# Side-chain replacements in a nanobody against a HicB family antitoxin

The target is a type II toxin-antitoxin system HicB family antitoxin from Chitinophagaceae: MKKKPLIVVVEASSTGFGTWSEDLPGITGYAKTIPEAKKDFADALQAVLDVNAEEGTPDPALNDGNFEYIYKYDLPSIFAHFGMLDVTNFAKRIGLNASLLRQYKAGLAIASERQKKRIEKGLHDLGQELLNVRL

The starting binder is a nanobody: QVQLQESGGGLVQAGGSLRLSCAASGTSVSTNASGWYRQAPGKEREFVAAINILGSTDYADSVKGRFTISRDNAKNTVYLQMNSLKPEDTAVYYCAVSERHFGGLRRTFYWGQGTQVTVSS

Structure prediction before any mutation:
């Protein structure tokens, strides 16, 4: 397998979400939702690959599109997307100081990898609970 | 060079109001997160209020409902309207800007020099 890891950054803006990679600076995605922005990045990469193949000008940096995407988010983007979550109640749920979580949400503090994993686990646990709801 | 200049502090009676201003240069408050922090004597600096790049605001529980953060993009200035002030609000108030880099994965934090707010009973 010749898959190569590719870090794709997902960031929020006033109008949607952008996707980009430092390793592939000419390829970007943009959409109103995170899933669509991820797809748009992949589509943009494929479009470049198609043009290069048609012109006979392959670019080795594109690795024939053979990437394993690794998406990285800052916490402001995550909390903008899940803006219906009450910060105080979510912080209590995961044992994190609410004031600190508000700073992560705002982009005024950077969470450690350990804190990011704690937040991620909290989101995943909530998702499992939501799957169990029957109406 | 990024500079943050706070103003508007002073002495006020309990129940009174003050408006703090933070004029930024060398960075943009419209494309970066901004906030206010405070530090009372003998205490650690604590979060007060934030406004993110999308204009969404957040507050410490102790000031919610009494303080309002806002910004004026044309003046590149962040404000803190402080109403119903209490003696426990006495502190040096600091403006902060969190400048985004690399899609928000890295940030550079800038701080003002602080402005004293004293609330007497």
């Amino acid at each position: 397998m010749k898959k190569k890891p590719l870090i794709v950054v997902v960031e929020a803006s006033s109008t949607g979400f952008g996707t980009w990679s430092e390793d592939l600076p000419g390829i970007t995605g943009y959409a109103k939702t995170i899933p669509e922005a991820k797809k748009d990045f992949a589509d943009a990469l494929q479009a470049v690959l198609d043009v290069n193949a048609e012109e006979g000008t392959p670019d080795p940096a594109l690795n024939d599109g053979n990437f394993e995407y690794i998406y990285k988010y800052d916490l402001p983007s995550i909390f903008a997307h899940f803006g219906m979550l009450d910060v105080t109640n979510f912080a209590k749920r995961i044992g994190l100081n609410a004031s600190l979580l508000r700073q992560y949400k705002a982009g005024l503090a950077i969470a450690s990898e350990r804190q990011k994993k704690r937040i991620e686990k909290g989101l995943h646990d909530l998702g499992q609970e939501l799957l169990n709801v029957r109406l | 060079q990024v500079q943050l200049q706070e103003s508007g502090g002073g002495l006020v009676q309990a129940g009174g109001s003050l408006r703090l201003s933070c004029a930024a240069s060398g960075t943009s408050v419209s494309t970066n997160a901004s906030g206010w922090y405070r530090q009372a004597p003998g205490k650690e600096r604590e979060f007060v209020a934030a406004i993110n790049i999308l204009g969404s605001t957040d507050y410490a529980d102790s000031v919610k409902g009494r303080f309002t953060i806002s910004r004026d993009n044309a003046k590149n200035t962040v404000y803190l309207q402080m109403n119903s002030l209490k003696p426990e609000d006495t502190a040096v108030y600091y403006c902060a800007v969190s400048e985004r880099h690399f899609g928000g994965l890295r940030r550079t934090f800038y701080w003002g020099q602080g402005t004293q707010v004293t609330v007497s009973s």

The nanobody's framework and CDR loops meet target residues R102 through I110, while CDR2 and CDR3 also reach the target's strand and loop around E11 to S14. Numbering is sequential along each chain and follows no antibody scheme. All structures and outcomes here are computed predictions, not measurements.

## Step 1: D58I

Problem: Binder D58, in CDR2, forms salt bridges with target R102 and K105. Would D58I be a step backward?

Solution: Yes, predicted binding worsens, and the starting design remains the current lead. No reliable pose emerges, but isoleucine cannot pair with these basic residues, which probably explains the loss.

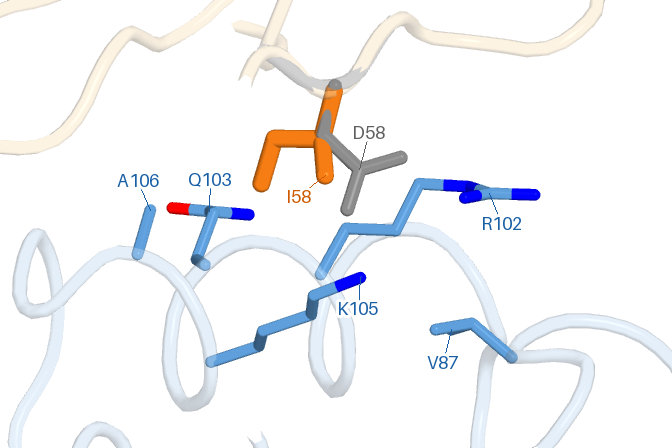
D58I overlaid on the earlier pose near target R102 and K105, with the old side chain gray, the new orange and target residues blue. These views use one predicted model apiece and draw its polar contacts as dashes; some don't hold up in repeat predictions, and the text doesn't count them.

## Step 2: F102V and R107W

Problem: In CDR3, F102 rests against target W20, while R107 pairs with target D74 and contacts G107 and I110. Is the F102V, R107W variant an upgrade or a downgrade?

Solution: Neither; the prediction is a sideways move, and both are dropped. V102 has no stable contact, and W107 keeps only target I110. New contacts may compensate: binder L54 reaches target F17, and binder R100 pairs with target D74.

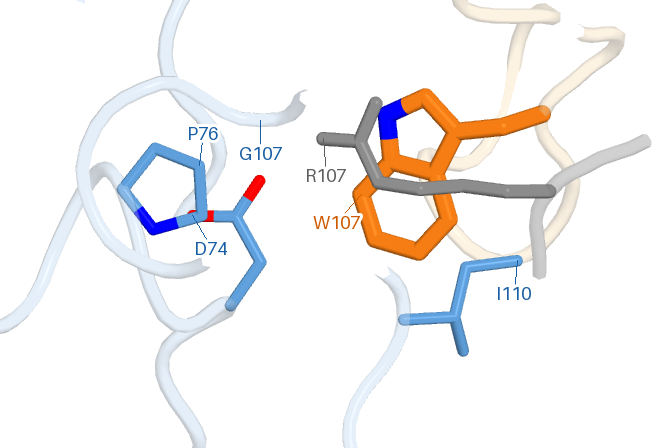
R107W beside target D74, G107 and I110.

## Step 3: G103Y and G104D

Problem: CDR3 residues G103 and G104 graze target D74, and G103 also skims V9, E11 and W20. Do G103Y and G104D strengthen binding?

Solution: No, predicted binding gets weaker, so the lead stands. The pose is uncertain. Tyrosine may crowd the loop, or aspartate may repel target D74.

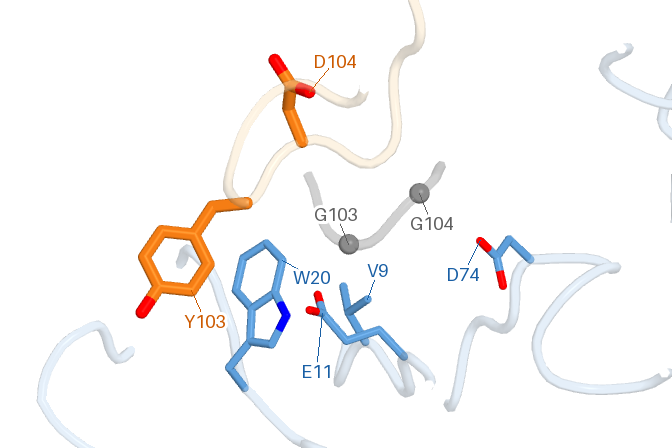
G103Y and G104D overlaid on the earlier pose near target E11, W20 and D74.

## Step 4: N52G, I53L and R100K

Problem: In CDR2, N52 brushes target A106 and I53 brushes target A12; in CDR3, R100 pairs with target E11. Would N52G, I53L and R100K set the binder back?

Solution: No, they are a predicted step forward, and this becomes the current lead. G52 stays marginal, but L53 nestles against target A12 and S13 and forms a backbone hydrogen bond with A106. K100 keeps the salt bridge and lies along target E11. Binder F47 gains target S99 and binder L54 gains target F17, while binder R107 loses its salt bridge. A closer CDR2 fit may explain the gain, though no replacement is isolated.

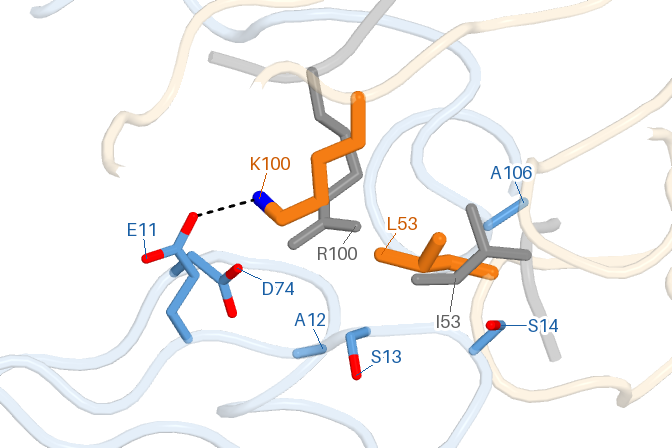
I53L and R100K with target E11, A12, S13 and A106.

## Step 5: S30A and Y59F

Problem: S30, in CDR1, hardly reaches target S14, and the backbone of Y59, in CDR2, hydrogen-bonds to target R102. Are S30A and Y59F an upgrade or a downgrade?

Solution: Neither; modelled binding holds level, and the lead is unchanged. A30 remains peripheral, and F59 keeps the bond, which needs no side-chain hydroxyl.

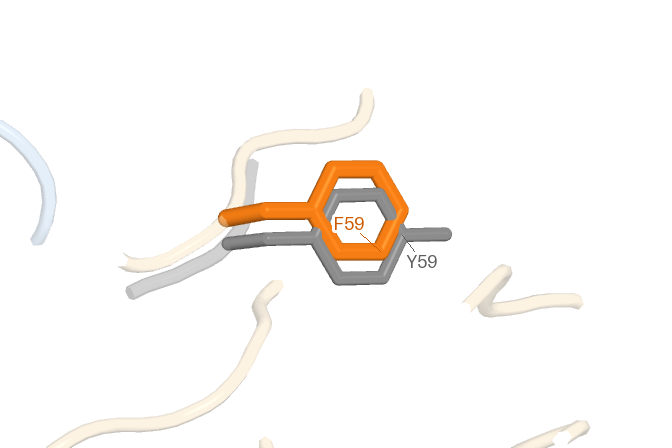
Y59F, with no target residue near enough to draw.

## Step 6: L53Q, L54D and G104M

Problem: Binder L53 contacts target A12, S13 and A106, its neighbor L54 lies against target A12, F17 and P76, and binder G104 skims target E11. Do L53Q, L54D and G104M strengthen binding?

Solution: No, computed binding weakens, and the variant is discarded. Q53 bonds to the backbone of target A12 instead of A106, D54 and M104 make only glancing contact, and binder D58 loses target K105. Putting a charge beside a hydrophobic patch at position 54 is one plausible cause.

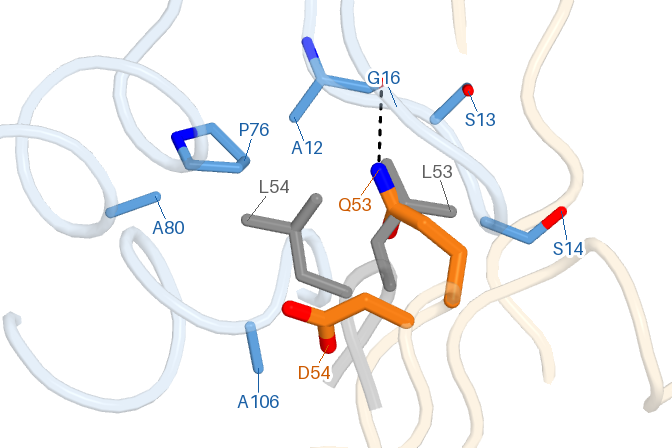
L53Q and L54D near target A12, S13, S14 and P76.

## Step 7: Y59F and L105Y

Problem: Binder Y59 bonds to target R102 through its backbone, and L105, in CDR3, leans on target E11. Would Y59F and L105Y be a step backward?

Solution: No, the prediction is more like standing still, and neither is kept. F59 preserves the bond, while Y105 only grazes target W20, E22 and I110, suggesting that the leucine contributes little.

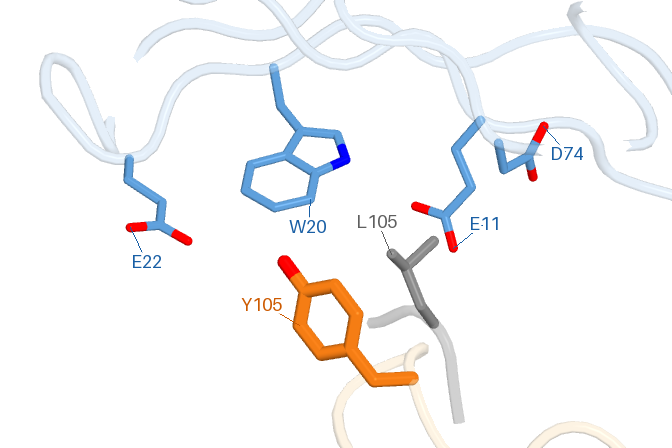
L105Y near target E11, W20 and E22.

## Step 8: G35S, D58G and S98T

Problem: G35, in CDR1, skims target L108, and binder D58 pairs with target R102 and K105. S98, in CDR3, hydrogen-bonds to the backbone of target G107 and touches L108. Is the G35S, D58G, S98T variant an upgrade or a downgrade?

Solution: A large predicted downgrade, so the lead stays. With no dependable pose, the cause is uncertain: glycine removes the acidic group, and the other replacements may crowd target L108.

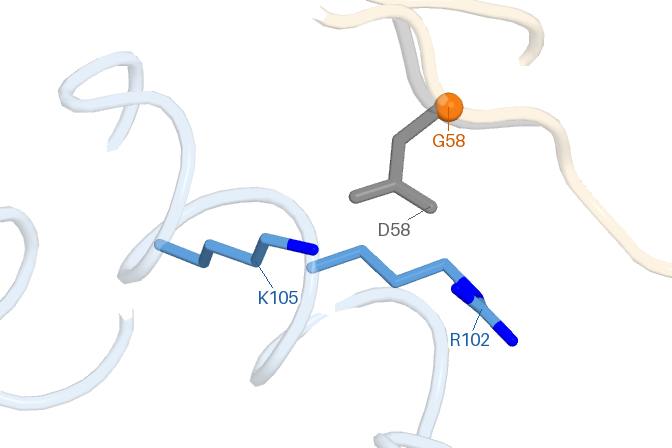
D58G overlaid on the earlier pose beside target R102 and K105.

## Step 9: L54S

Problem: Binder L54 sits against target A12, F17 and P76. Does L54S strengthen binding?

Solution: No, binding is expected to weaken, and leucine stays. The variant cannot be placed reliably, but serine is probably too small and polar to cover this nonpolar patch, consistent with the aspartate in step 6.

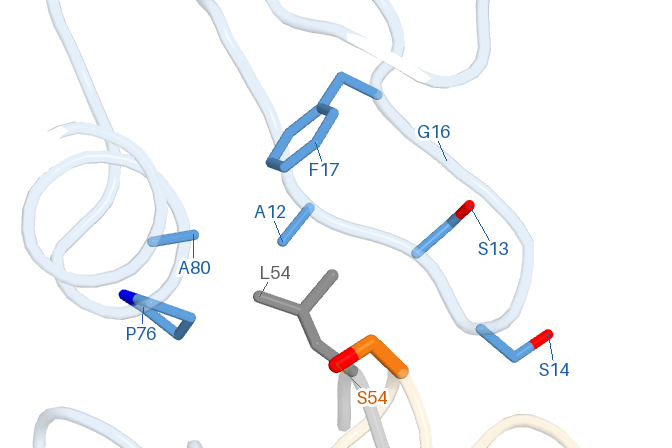
L54S near target A12, F17 and P76.

## Step 10: S30V, S98D and L105A

Problem: Binder S30 brushes target S14, binder S98 contacts target G107 and L108, and binder L105 touches target E11. Would S30V, S98D and L105A be a step backward?

Solution: Yes, predicted binding worsens sharply, and all are dropped. No trustworthy pose results. Positions 30 and 105 tolerate other replacements, so suspicion falls, without proof, on S98D, which may bury a charge against the target backbone.

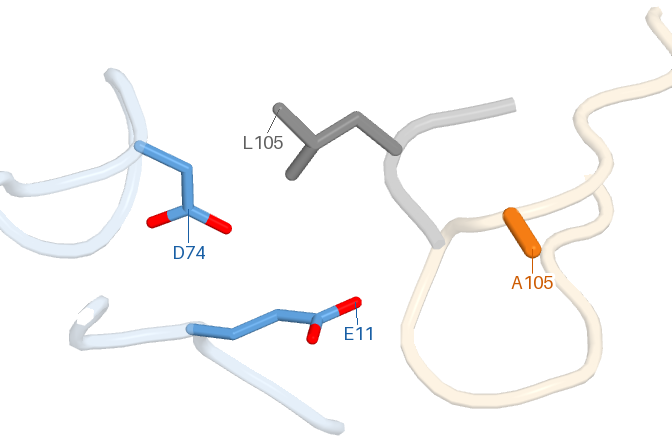
L105A overlaid on the earlier pose near target E11 and D74.

## Step 11: L54K, D58Q and Y59V

Problem: Binder L54 covers the patch around target F17, while binder D58 and Y59 engage target R102, with D58 also reaching K105. Are L54K, D58Q and Y59V an upgrade or a downgrade?

Solution: A steep downgrade in the prediction; the lead holds. The new contacts cannot be established, but losing both the hydrophobic leucine and the acidic aspartate probably compounds the costs seen separately.

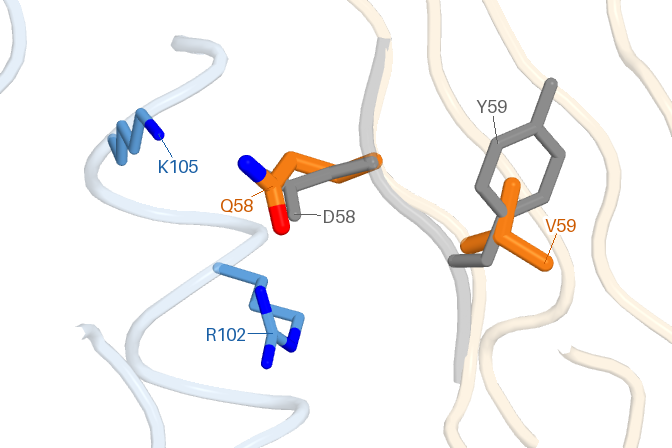
D58Q and Y59V overlaid on the earlier pose beside target R102 and K105.

## Step 12: S34A and G52E

Problem: S34, in CDR1, lightly touches target L108, as binder G52 does target A106. Do S34A and G52E strengthen binding?

Solution: No, modelled binding gets weaker, and neither is adopted. A34 remains marginal. E52 contacts target A106 and pairs with K105, but binder D58 loses that lysine and binder F47 loses target S99. The glutamate may merely take over an existing partner while disturbing the surrounding fit.

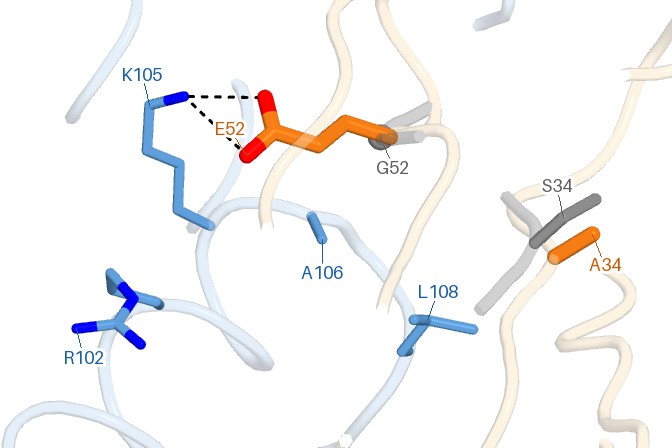
G52E and S34A near target K105, A106 and L108.

## Step 13: L53F and Y59R

Problem: Binder L53 contacts target A12, S13 and A106, and binder Y59 bonds to target R102. Would L53F and Y59R set the binder back?

Solution: No, predicted binding stands still, as does the lead. F53 makes backbone hydrogen bonds with target S14 and A106 and rests on G107, while R59 keeps its backbone bond. These contacts may offset losses, including the salt bridge from binder D58 to target K105.

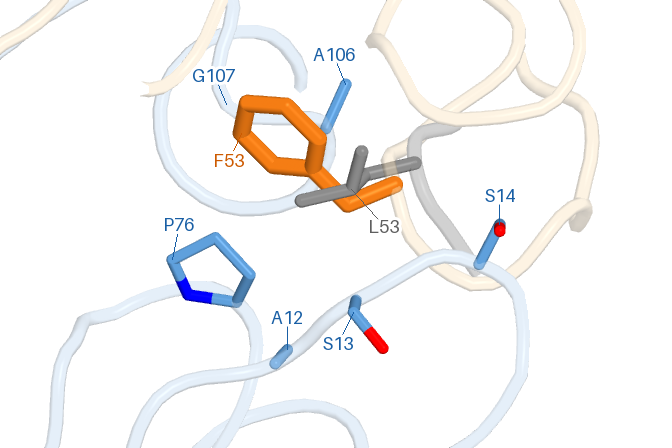
L53F among target A12, S14, A106 and G107.

## Step 14: L105G and R107H

Problem: Binder L105 leans on target E11, and binder R107 hydrogen-bonds to the backbone of target G107 and lies against G107 and I110. Is the L105G, R107H variant an upgrade or a downgrade?

Solution: A predicted upgrade, which becomes the current lead. G105 only skims target E11 and I110, and H107 retains just target I110. The contacts do not explain the gain; smaller side chains might let CDR3 settle more easily.

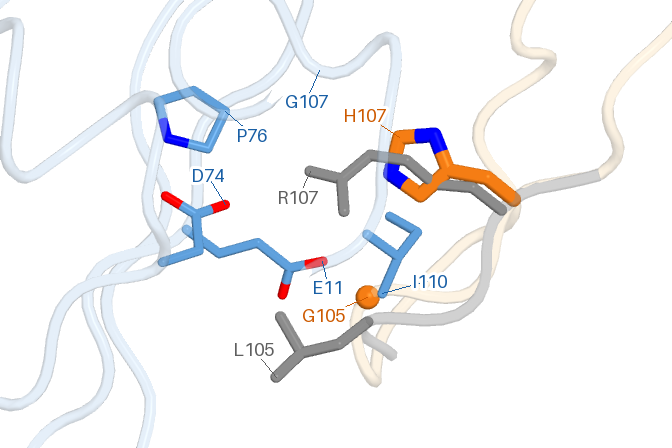
L105G and R107H near target E11, G107 and I110.

## Step 15: G104L

Problem: Binder G104 has only faint contact with target E11 and W20. Does G104L strengthen binding?

Solution: Yes, it strengthens predicted binding and joins the current lead. L104 fits against target V9, K72 and D74, and binder F102 regains target W20. The branched hydrocarbon probably covers the valine and the nonpolar stems of the charged residues. Aspartate and methionine appear here only alongside other replacements, so they cannot be compared directly.

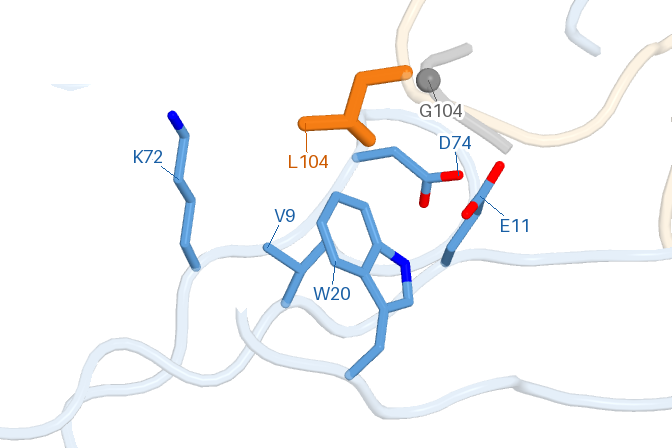
G104L with target V9, W20, K72 and D74.

## Step 16: T31Q

Problem: T31, in CDR1, just reaches target S14. Would T31Q be a step backward?

Solution: No, computed binding hardly moves, and threonine stays. Q31 is equally peripheral, which likely explains the tolerance. Binder D61 loses its salt bridge to target R102 without evident cost.

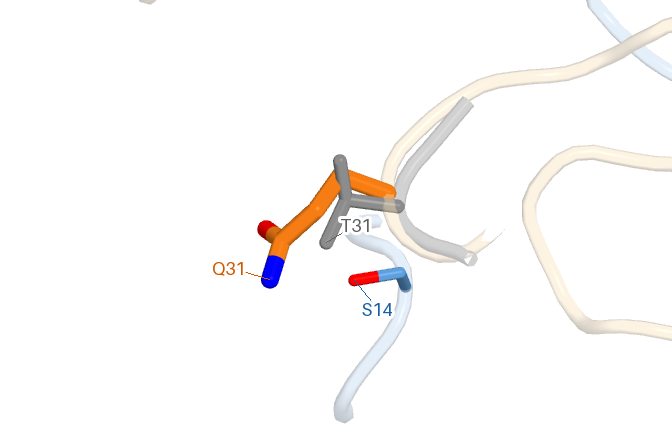
T31Q beside target S14.

## What this target wants from a binder

The best design carries N52G, I53L, R100K, G104L, L105G and R107H: QVQLQESGGGLVQAGGSLRLSCAASGTSVSTNASGWYRQAPGKEREFVAAIGLLGSTDYADSVKGRFTISRDNAKNTVYLQMNSLKPEDTAVYYCAVSEKHFGLGRHTFYWGQGTQVTVSS

It is predicted to bind far better than the start, with moderate confidence in the modelled interface.

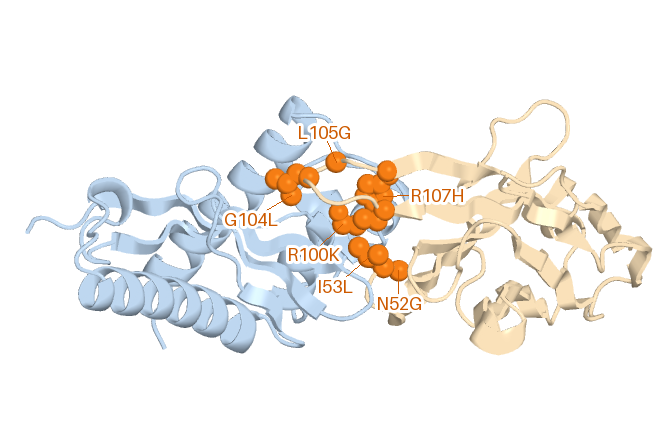
The final complex, with the target pale blue, the binder pale orange and side chains that differ from the start as orange spheres.

The predictions most clearly favor an acidic side chain at binder position 58, facing target R102 and K105, and leucines at binder positions 54 and 104, covering the patches around target F17 and V9 respectively. Each preference rests on a single replacement. They also favor binder G52, L53 and K100 as a group, with the lysine paired to target E11, and binder G105 and H107 together.

Small, polar S98 in the binder appears worth preserving against target G107. Binder Y37, F47 and F109 supply aromatic contacts along the target stretch from S99 to I110, though their importance is untested. Binder positions 30, 31 and 59 tolerate some variation.

The predictions argue against removing the charge at binder position 58 or putting polar residues at 54. Less certainly, they disfavor glutamate at 52, larger side chains at 98, and tyrosine at 103 combined with aspartate at 104.